Side-chain substitutions in an antibody Fv against a bacterial putative inner membrane protein

The target is a putative inner membrane protein from bacteria: MTTPCFRYQWDAAKALANRRKHGVSFDVAVGVFRDPLALTIADPAHSETEERWITLGVVPETGLLVVVHTWAEWSENEIDVRMISARRASRREQRDYEGGDL

The starting Fv, numbered sequentially along its heavy (H:) and light (L:) chains, is: VH: QVQLVQSGAEVKKPGASVKVSCKASGYTFTDYGINWMRQAPGQGLEWMGWIFPSSGGTTYADKFQGRVTFTLDTSISTAYMELSRLRSDDTAVYYCARFEYDPDGIWALDIWGQGTLVTVSS VL: DVVMTQSPLSLPVTLGQPASISCRSSQSSPYPLQPDHLHWYLQKPGQSPQLLIYEVSNRFSGVPDRFSGSGSGTDFTLKISRVEAEDVGVYYCMQIINRRFTFGQGTKLEIK

Predicted complex (target, then binder):
Amino acid sequence: MTTPCFRYQWDAAKALANRRKHGVSFDVAVGVFRDPLALTIADPAHSETEERWITLGVVPETGLLVVVHTWAEWSENEIDVRMISARRASRREQRDYEGGDL
Amino acid sequence: QVQLVQSGAEVKKPGASVKVSCKASGYTFTDYGINWMRQAPGQGLEWMGWIFPSSGGTTYADKFQGRVTFTLDTSISTAYMELSRLRSDDTAVYYCARFEYDPDGIWALDIWGQGTLVTVSS
Amino acid sequence: DVVMTQSPLSLPVTLGQPASISCRSSQSSPYPLQPDHLHWYLQKPGQSPQLLIYEVSNRFSGVPDRFSGSGSGTDFTLKISRVEAEDVGVYYCMQIINRRFTFGQGTKLEIK
Repeated sequence: MTTPCFRYQWDAAKALANRRKHGVSFDVAVGVFRDPLALTIADPAHSETEERWITLGVVPETGLLVVVHTWAEWSENEIDVRMISARRASRREQRDYEGGDL
Repeated sequence: QVQLVQSGAEVKKPGASVKVSCKASGYTFTDYGINWMRQAPGQGLEWMGWIFPSSGGTTYADKFQGRVTFTLDTSISTAYMELSRLRSDDTAVYYCARFEYDPDGIWALDIWGQGTLVTVSS
Repeated sequence: DVVMTQSPLSLPVTLGQPASISCRSSQSSPYPLQPDHLHWYLQKPGQSPQLLIYEVSNRFSGVPDRFSGSGSGTDFTLKISRVEAEDVGVYYCMQIINRRFTFGQGTKLEIK
């Protein structure tokens, strides 16, 4: 068994819009998937048209981010992740991440 | 040098509580998480949970939920673990260890305290 | 709950010979995202555990290059190319999955 290969992709126009709106680049935001304490849950608010996930994780230089993305197995060891949005976490979300009262 | 120094061995009766201290030195205490583990005599390592000195946020392993409390005194760079309603099967060496959650780090328990033996005997 | 299973649990080795320890994680689901946060520790007799290998294959500072780690998914291996007397102790794998730290049962390495 080899380490799964993650393939990150996104729409360039959405990436630019996200950077303007939230000050976060998707290149940096993919780092959330390396955080062993990351929280990933299904995004029911936006699952009507496609299956989406929300991942809350820490990345270098930027801190704790909230990332909306898809998840699909491309092959046995390859996983496609499409980035939809990324923003900095709120104080409430920071407490959820660190394990305070939920 | 980076170290975690724990309080000395304790002997307790069933039903009592114990509080173990873990004093950090040689690094910025609020930049790292603190995890607690234990090891019963002749047994393997068991994770008990964490505390983040930056916020005081805690998570407890399910087995210990309701009996263990992690606290801090950031003014002296010290973490504490208190285990209540002690039973004889809580006899173990208790360890604190530093966890780096900064993505530039190693994502592991890199520095461990020397361990604190807690003996619970009837 | 995740279970980490090590094999073998007891490993007698002749000085200068290679040793291999396997670690298997019970977590196999592709959902949610499963991180490969697998680490190896050595607990020498009478000592605290010490970090040997982090993130599957990276040697921690001061760890000799005779130690190597490999694997992916649910199967991981620690290898010692030539066992020395100072390598005696109990080896643990540990994985962080879904915000839980899980240790294997340990592998006791002894010189025979």

All structures and binding outcomes here are computational estimates, and none has been measured.

What happens with phenylalanine in place of L:Tyr31 and tryptophan in place of L:Leu33?

Prediction: This design is far more likely to bind, by the model, than the starting Fv, which cannot be placed reliably on the target. In CDR-L1, L:Phe31 rests against target Thr40 and Trp53, while L:Trp33 spans target Phe33, Thr40, Trp53, His69 and Trp71. A broad indole plausibly suits this aromatic patch, though the substitutions arrive together. Both carry forward into the reference, the best design so far.

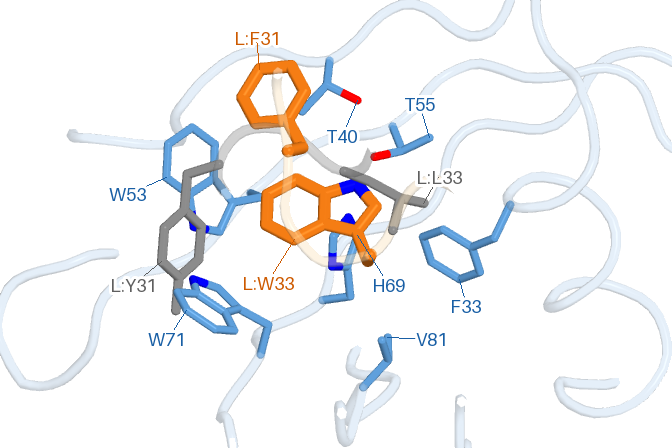
Tryptophan in place of L:Leu33 and phenylalanine in place of L:Tyr31, with old side chains gray, new ones orange, and target residues including Phe33, Trp53 and Trp71 blue. Here and below, any dashes link polar atoms that lie close in one sampled model; the text counts only contacts that most of the models share.

How does the design fare with alanine in place of H:Gly57 and methionine in place of H:Tyr101?

Prediction: It scores about level with the reference, which stays. The alanine methyl settles against target Glu98, while the methionine gives up the tyrosine's contact with target Val58 and only grazes Pro60. Elsewhere, H:Trp50 loses its hydrogen bond to the target's Glu98 backbone. Gains and losses may cancel.

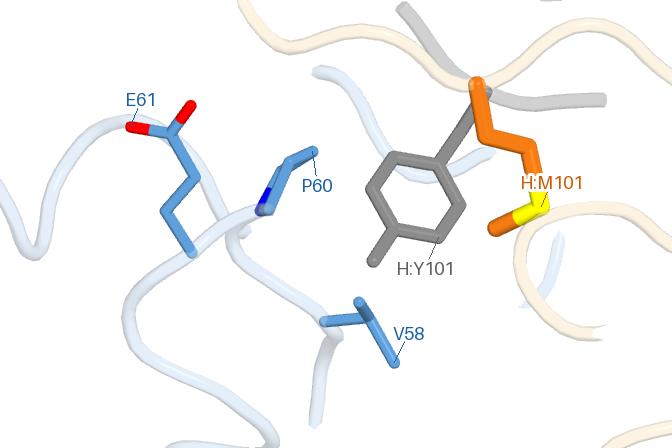
Methionine in place of H:Tyr101, near target Val58, Pro60 and Glu61.

What about proline in place of H:Tyr101, glycine in place of H:Pro103 and phenylalanine in place of L:Trp33?

Prediction: The modelled interaction gets weaker, and the reference stands. The smaller ring at L:33 stays in the aromatic patch but no longer reaches target Trp53. In CDR-H3, close contacts with target Val58 and Pro60 become glancing ones. Thinner packing in either loop could be responsible.

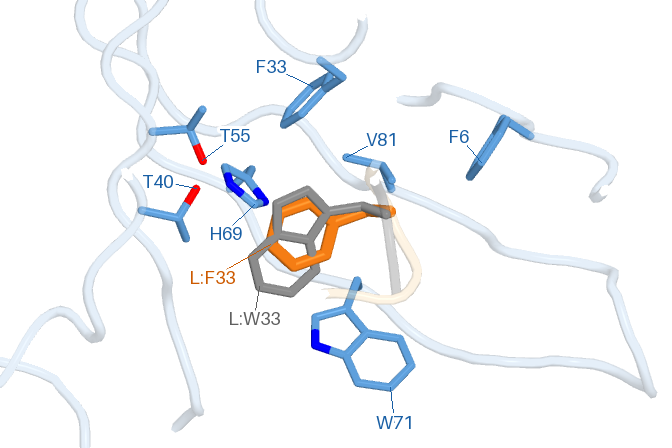
Phenylalanine in place of L:Trp33, among target Phe33, Thr40, His69 and Trp71.

What follows from isoleucine in place of H:Phe52, leucine in place of L:Pro32 and methionine in place of L:Ile96?

Prediction: The combination is computed to be strongly unfavorable and is dropped. In the reference, these positions lie against target Glu98, Trp71 and Pro36, respectively. The new design has no dependable binding geometry, so there are no new contacts to show which substitution does the damage.

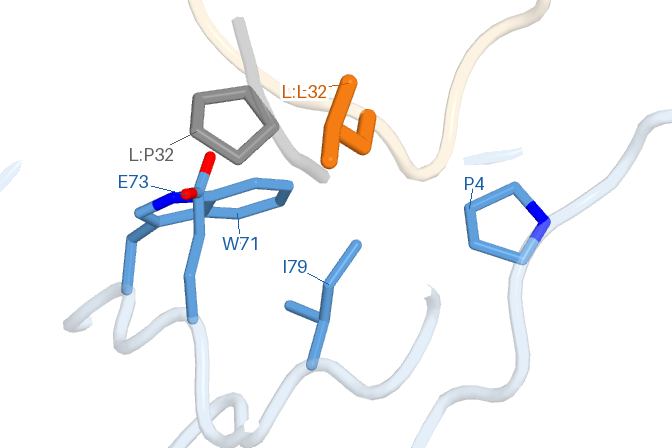
Leucine in place of L:Pro32, with target Pro4, Trp71, Glu73 and Ile79.

How do tyrosine in place of H:Gly33, isoleucine in place of H:Phe52 and serine in place of H:Asp102 compare?

Prediction: This design scores above the reference and replaces it, carrying all three substitutions forward. Where glycine had no steady contact, H:Tyr33 lies against target Leu37 and hydrogen-bonds to Tyr97. H:Ile52 makes less contact with target Glu98 than the phenylalanine did, and H:102 remains at the fringe of target Pro60. The tyrosine, offering both a ring and a hydroxyl, is a plausible contributor, but it is not tested alone.

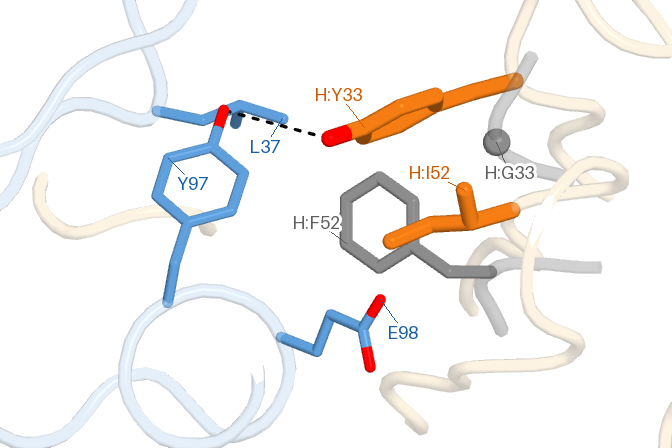
Isoleucine in place of H:Phe52 and tyrosine in place of H:Gly33, beside target Leu37, Tyr97 and Glu98.

What is the effect of tryptophan in place of H:Ile52 and isoleucine in place of L:Phe31?

Prediction: The pair is expected to hurt badly and is not kept. L:Ile31 still meets target Thr40 but loses Trp53, suggesting that a branched aliphatic group is a poor stand-in for a flat ring. For all its bulk, H:Trp52 only brushes target Val58, and it may share the blame. A new salt bridge between L:Glu55 and target Arg34 does not rescue the design.

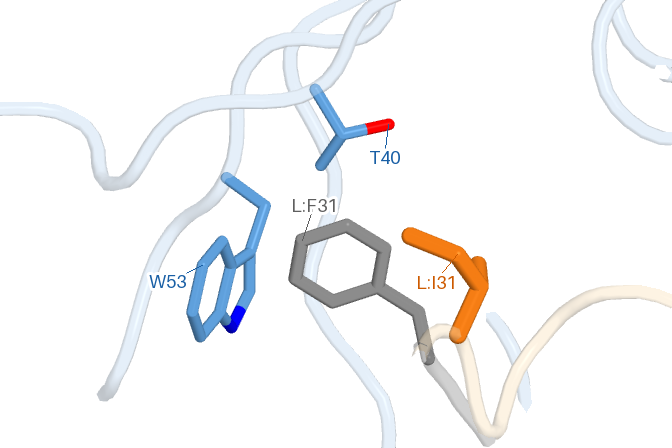
Isoleucine in place of L:Phe31, beside target Thr40 and Trp53.

Where does a design land with leucine in place of H:Ile52 and tryptophan in place of H:Phe99?

Prediction: It is about as likely to bind, by the model, so the reference is unchanged. H:Trp99 keeps the contact with target Pro36 and extends to Leu37, while H:Leu52 loses a faint touch on target Glu98. Other binder residues already cover Leu37, which may leave little to gain.

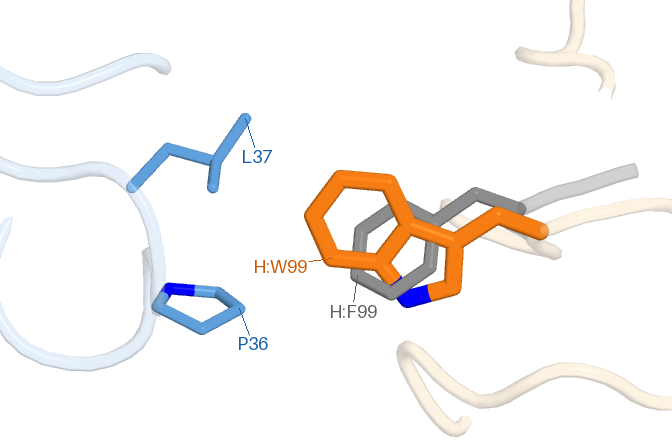
Tryptophan in place of H:Phe99, next to target Pro36 and Leu37.

What comes of serine in place of H:Pro103 and histidine in place of L:Arg99?

Prediction: The design scores below the reference and is set aside. Arginine's long side chain hydrogen-bonds to the target backbone at Leu37 and Tyr97 and lies along Leu39. Histidine keeps the Leu37 bond but loses Tyr97 and Leu39, probably for lack of reach. Meanwhile, H:Ser103 trades proline's packing against target Pro60 and Glu61 for a hydrogen bond to Glu61, which could also carry a cost.

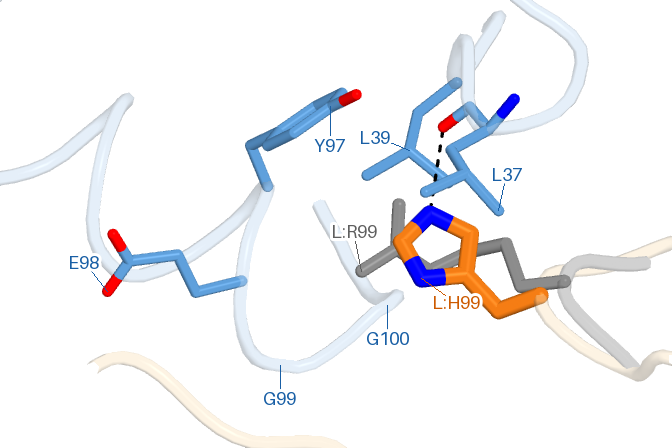
Histidine in place of L:Arg99, with target Leu37, Leu39, Tyr97 and Gly100.

How does the model respond to leucine in place of H:Tyr101 and tryptophan in place of H:Ile106?

Prediction: The modelled interaction hardly changes, and neither substitution is adopted. Leucine only skims target Val58 and Pro60, where tyrosine sat closely, hinting that this packing is dispensable. H:Trp106 is as marginal to target Arg34 as the isoleucine was, so the larger side chain adds little interface.

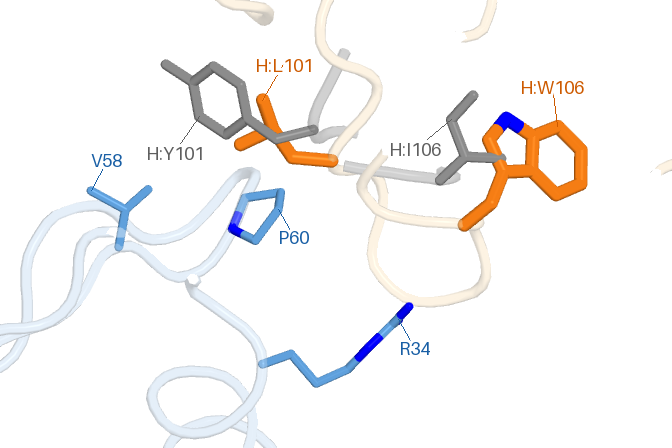
Leucine in place of H:Tyr101 and tryptophan in place of H:Ile106, near target Arg34, Val58 and Pro60.

What happens with asparagine in place of L:Phe31 and phenylalanine in place of L:Trp33?

Prediction: This design is much less likely to bind, by the model, and the reference holds. L:Asn31 hydrogen-bonds to target Thr40 but gives up the ring's packing against Thr40 and Trp53. L:Phe33 reaches the same target residues as tryptophan, with a smaller ring. The polar contact apparently cannot make up for less aromatic surface across the pair.

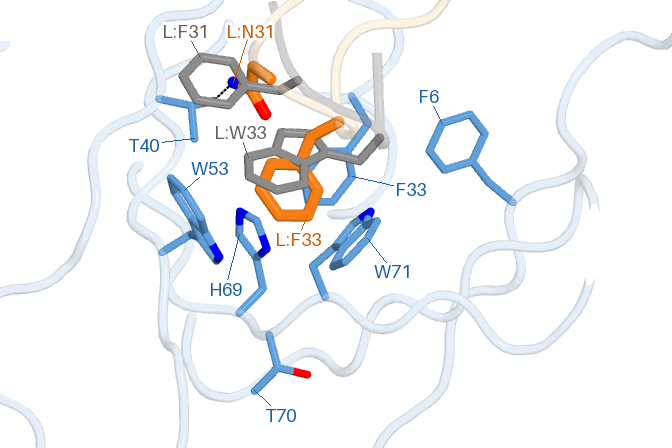
Phenylalanine in place of L:Trp33 and asparagine in place of L:Phe31, among target Phe33, Thr40, Trp53 and Trp71.

What about asparagine in place of H:Ile52, aspartate in place of H:Ser55 and glycine in place of H:Ser102?

Prediction: The set is computed to be roughly neutral, leaving the reference as it is. H:Asp55 replaces serine's hydrogen bond to target Glu98 with a contact that brings like charges together. H:Asn52 has no steady partner, and H:Gly102 stays peripheral to target Pro60. The contacts do not explain why the apparent repulsion is tolerated.

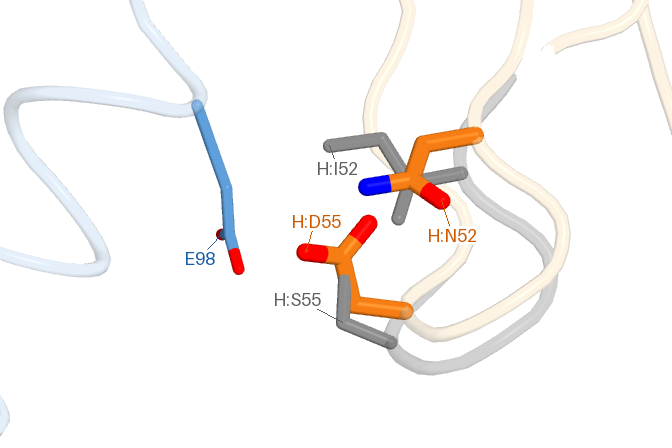
Aspartate in place of H:Ser55 and asparagine in place of H:Ile52, beside target Glu98.

How does the design fare with histidine in place of H:Gly57 and tryptophan in place of L:Pro32?

Prediction: It scores far below the reference and is dropped. H:His57 gains a contact with target Glu98, and L:Trp32 lies against target Trp71 as proline did, so the contacts offer no clear cause. Proline restricts the backbone and may hold the flanking L:Phe31 and L:Trp33 in position, although losing the glycine could matter too.

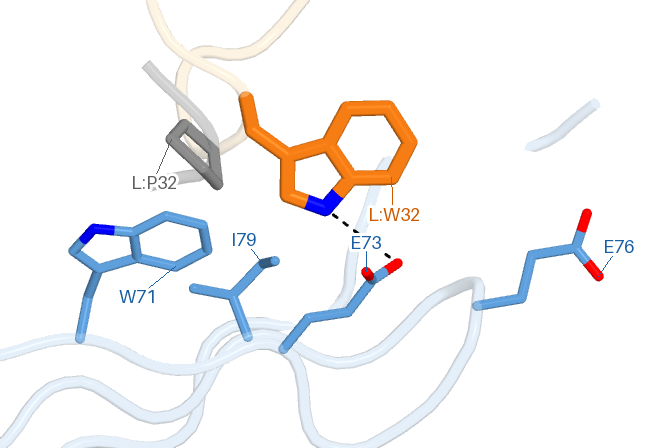
Tryptophan in place of L:Pro32, near target Trp71, Glu73, Glu76 and Ile79.

What follows from tryptophan in place of H:Ser55 and asparagine in place of H:Trp107?

Prediction: The modelled interaction gets much weaker, so the reference remains. H:Trp107 covers target Arg34, Asp35, Pro36 and Pro60, whereas asparagine scarcely reaches Arg34. H:Trp55 exchanges a hydrogen bond to target Glu98 for packing against Leu64, Gln94, Tyr97 and Glu98. Removing the broad CDR-H3 ring seems the likelier cause, though the two effects are not separated.

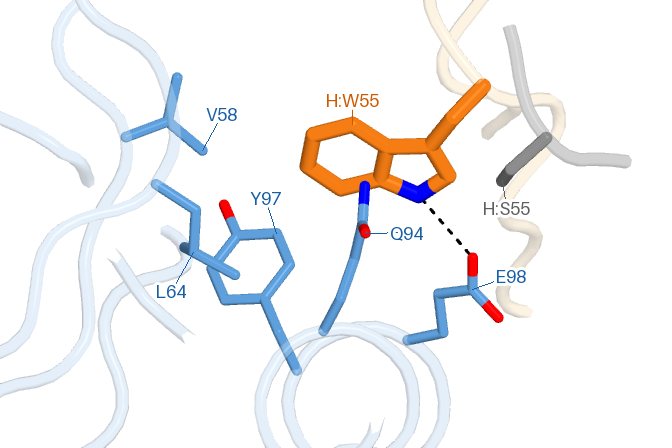
Tryptophan in place of H:Ser55, with target Leu64, Gln94, Tyr97 and Glu98.

What is the effect of isoleucine in place of H:Phe99 and tyrosine in place of L:Phe31?

Prediction: The pair is expected neither to help nor to hurt, and is not carried forward. H:Ile99 loses contact with target Pro36. L:Tyr31 preserves the packing against target Thr40 and Trp53 and adds a hydrogen bond to the Thr40 backbone. Since the starting Fv also has this tyrosine, its tolerance here suggests that L:Trp33 supplies much of the first design's predicted gain.

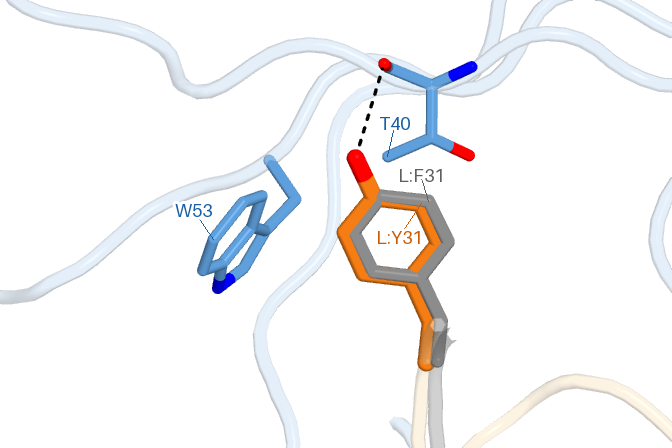
Tyrosine in place of L:Phe31, beside target Thr40 and Trp53.

Where does a design land with asparagine in place of H:Glu100 and serine in place of H:Tyr101?

Prediction: The pair is computed to be favorable, and both substitutions enter the reference. Neither residue at H:100 has a steady target contact, and H:Ser101 only grazes target Pro60, where tyrosine lay against Val58 and Pro60. Nearby, H:Phe99 gains target Leu37, while the H:Gly105 backbone loses a hydrogen bond to target Arg34. These contacts do not account for the gain; removing a charge or relieving crowding in CDR-H3 might.

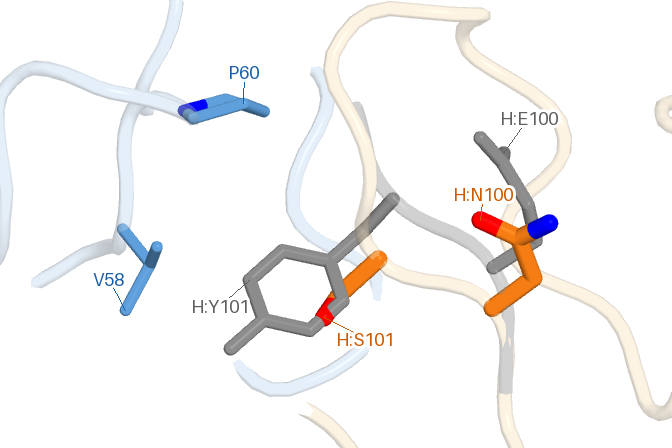
Serine in place of H:Tyr101 and asparagine in place of H:Glu100, with target Val58 and Pro60.

What comes of asparagine in place of H:Tyr33, leucine in place of L:Phe31 and phenylalanine in place of L:Trp33?

Prediction: Together they are expected to hurt greatly, and none is kept. H:Asn33 retains only a trace of tyrosine's contact with target Leu37, and L:Arg99 loses a hydrogen bond to the target's Glu98 backbone. Both substituted light-chain positions keep their partners, but smaller side chains can touch the same residues while burying less surface, which may contribute.

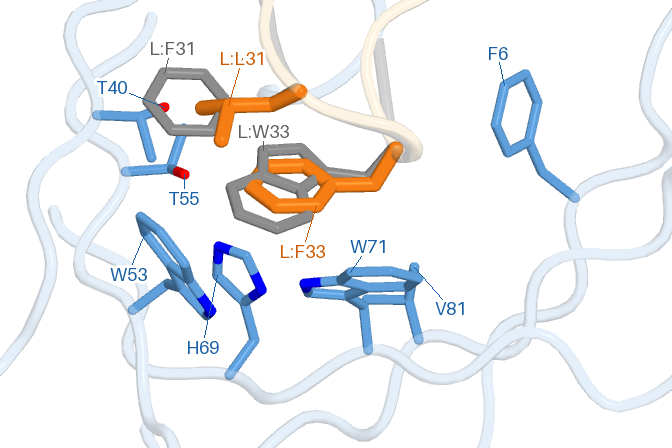
Phenylalanine in place of L:Trp33 and leucine in place of L:Phe31, among target Thr40, Trp53, His69 and Trp71.

How does the model respond to leucine in place of L:Pro32 and tyrosine in place of L:His37?

Prediction: The design scores far below the reference, which is retained. L:Leu32 still meets target Trp71. L:Tyr37 extends histidine's contact with target Pro36 to Arg34 and Asp35, and hydrogen-bonds to the target backbone at Phe33 and Asp35. These richer contacts leave the drop unexplained. Every design that replaces L:Pro32 fares badly, consistent with a role in loop shape, though each carries other substitutions.

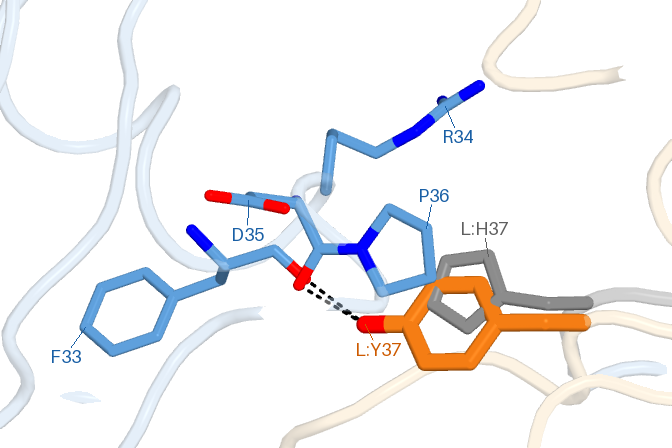
Tyrosine in place of L:His37, alongside target Phe33, Arg34, Asp35 and Pro36.

What about glycine in place of H:Ser102, glycine in place of L:Pro35 and threonine in place of L:His37?

Prediction: The modelled interaction stays about the same, and so the reference stands. L:Gly35 gives up proline's packing against target Arg34 and lightly touches Phe6 and Phe33, while the H:Gly105 backbone regains its hydrogen bond to Arg34. L:Thr37 maintains contact with target Pro36, and H:102 remains marginal. These positions appear to accept small residues.

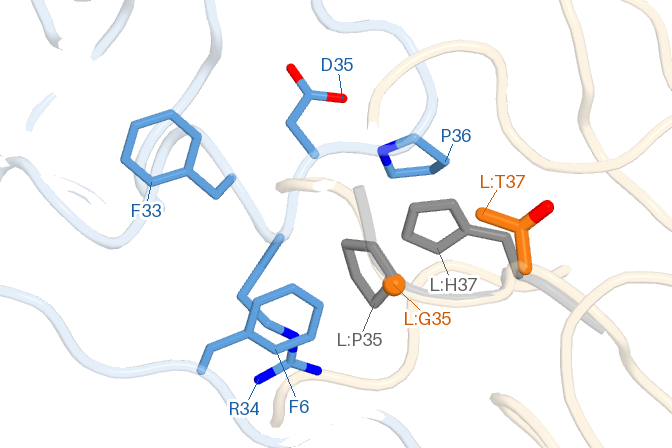
Threonine in place of L:His37 and glycine in place of L:Pro35, near target Phe6, Phe33, Arg34 and Pro36.

The best design overall differs from the start at H:Tyr33, H:Ile52, H:Asn100, H:Ser101, H:Ser102, L:Phe31 and L:Trp33. Its interface is predicted with confidence, and it is far more likely to bind, by the model, than the starting Fv.

Its sequence is: VH: QVQLVQSGAEVKKPGASVKVSCKASGYTFTDYYINWMRQAPGQGLEWMGWIIPSSGGTTYADKFQGRVTFTLDTSISTAYMELSRLRSDDTAVYYCARFNSSPDGIWALDIWGQGTLVTVSS VL: DVVMTQSPLSLPVTLGQPASISCRSSQSSPFPWQPDHLHWYLQKPGQSPQLLIYEVSNRFSGVPDRFSGSGSGTDFTLKISRVEAEDVGVYYCMQIINRRFTFGQGTKLEIK

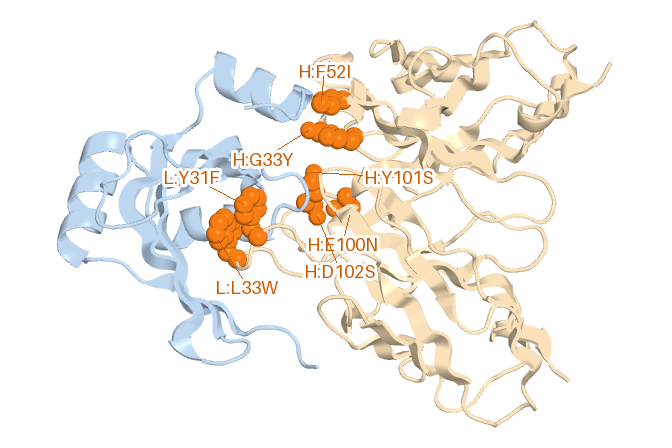
The whole final complex, with the target pale blue, the binder pale orange and side chains that differ from the start as orange spheres.

Against this target, the predictions favor an aromatic CDR-L1. That means tryptophan at L:33 for the patch formed by target Phe33, Thr40, Trp53, His69 and Trp71, phenylalanine or tyrosine at L:31 against Thr40 and Trp53, and proline between them at L:32.

Around the target loop containing Pro36 and Leu37, they favor broad rings, notably H:Trp107 over Pro36 and its neighbors, and H:Tyr33 with H:Trp50 against Leu37. A long hydrogen-bond donor, L:Arg99, reaches the target backbone at Leu37, Tyr97 and Glu98, while H:Pro103 rests on target Pro60 and Glu61. Neutral polar residues are preferred as a pair at H:100 and H:101, and there appears to be latitude at H:99, H:102 and L:35.

The predictions argue against shrinking L:Trp33 or H:Trp107, removing the ring at L:31, replacing L:Pro32 or shortening L:Arg99, although each warning rests on combined substitutions. They favor preserving these residues over adding bulk or hydrogen bonds elsewhere, since new contacts repeatedly fail to make up for their loss.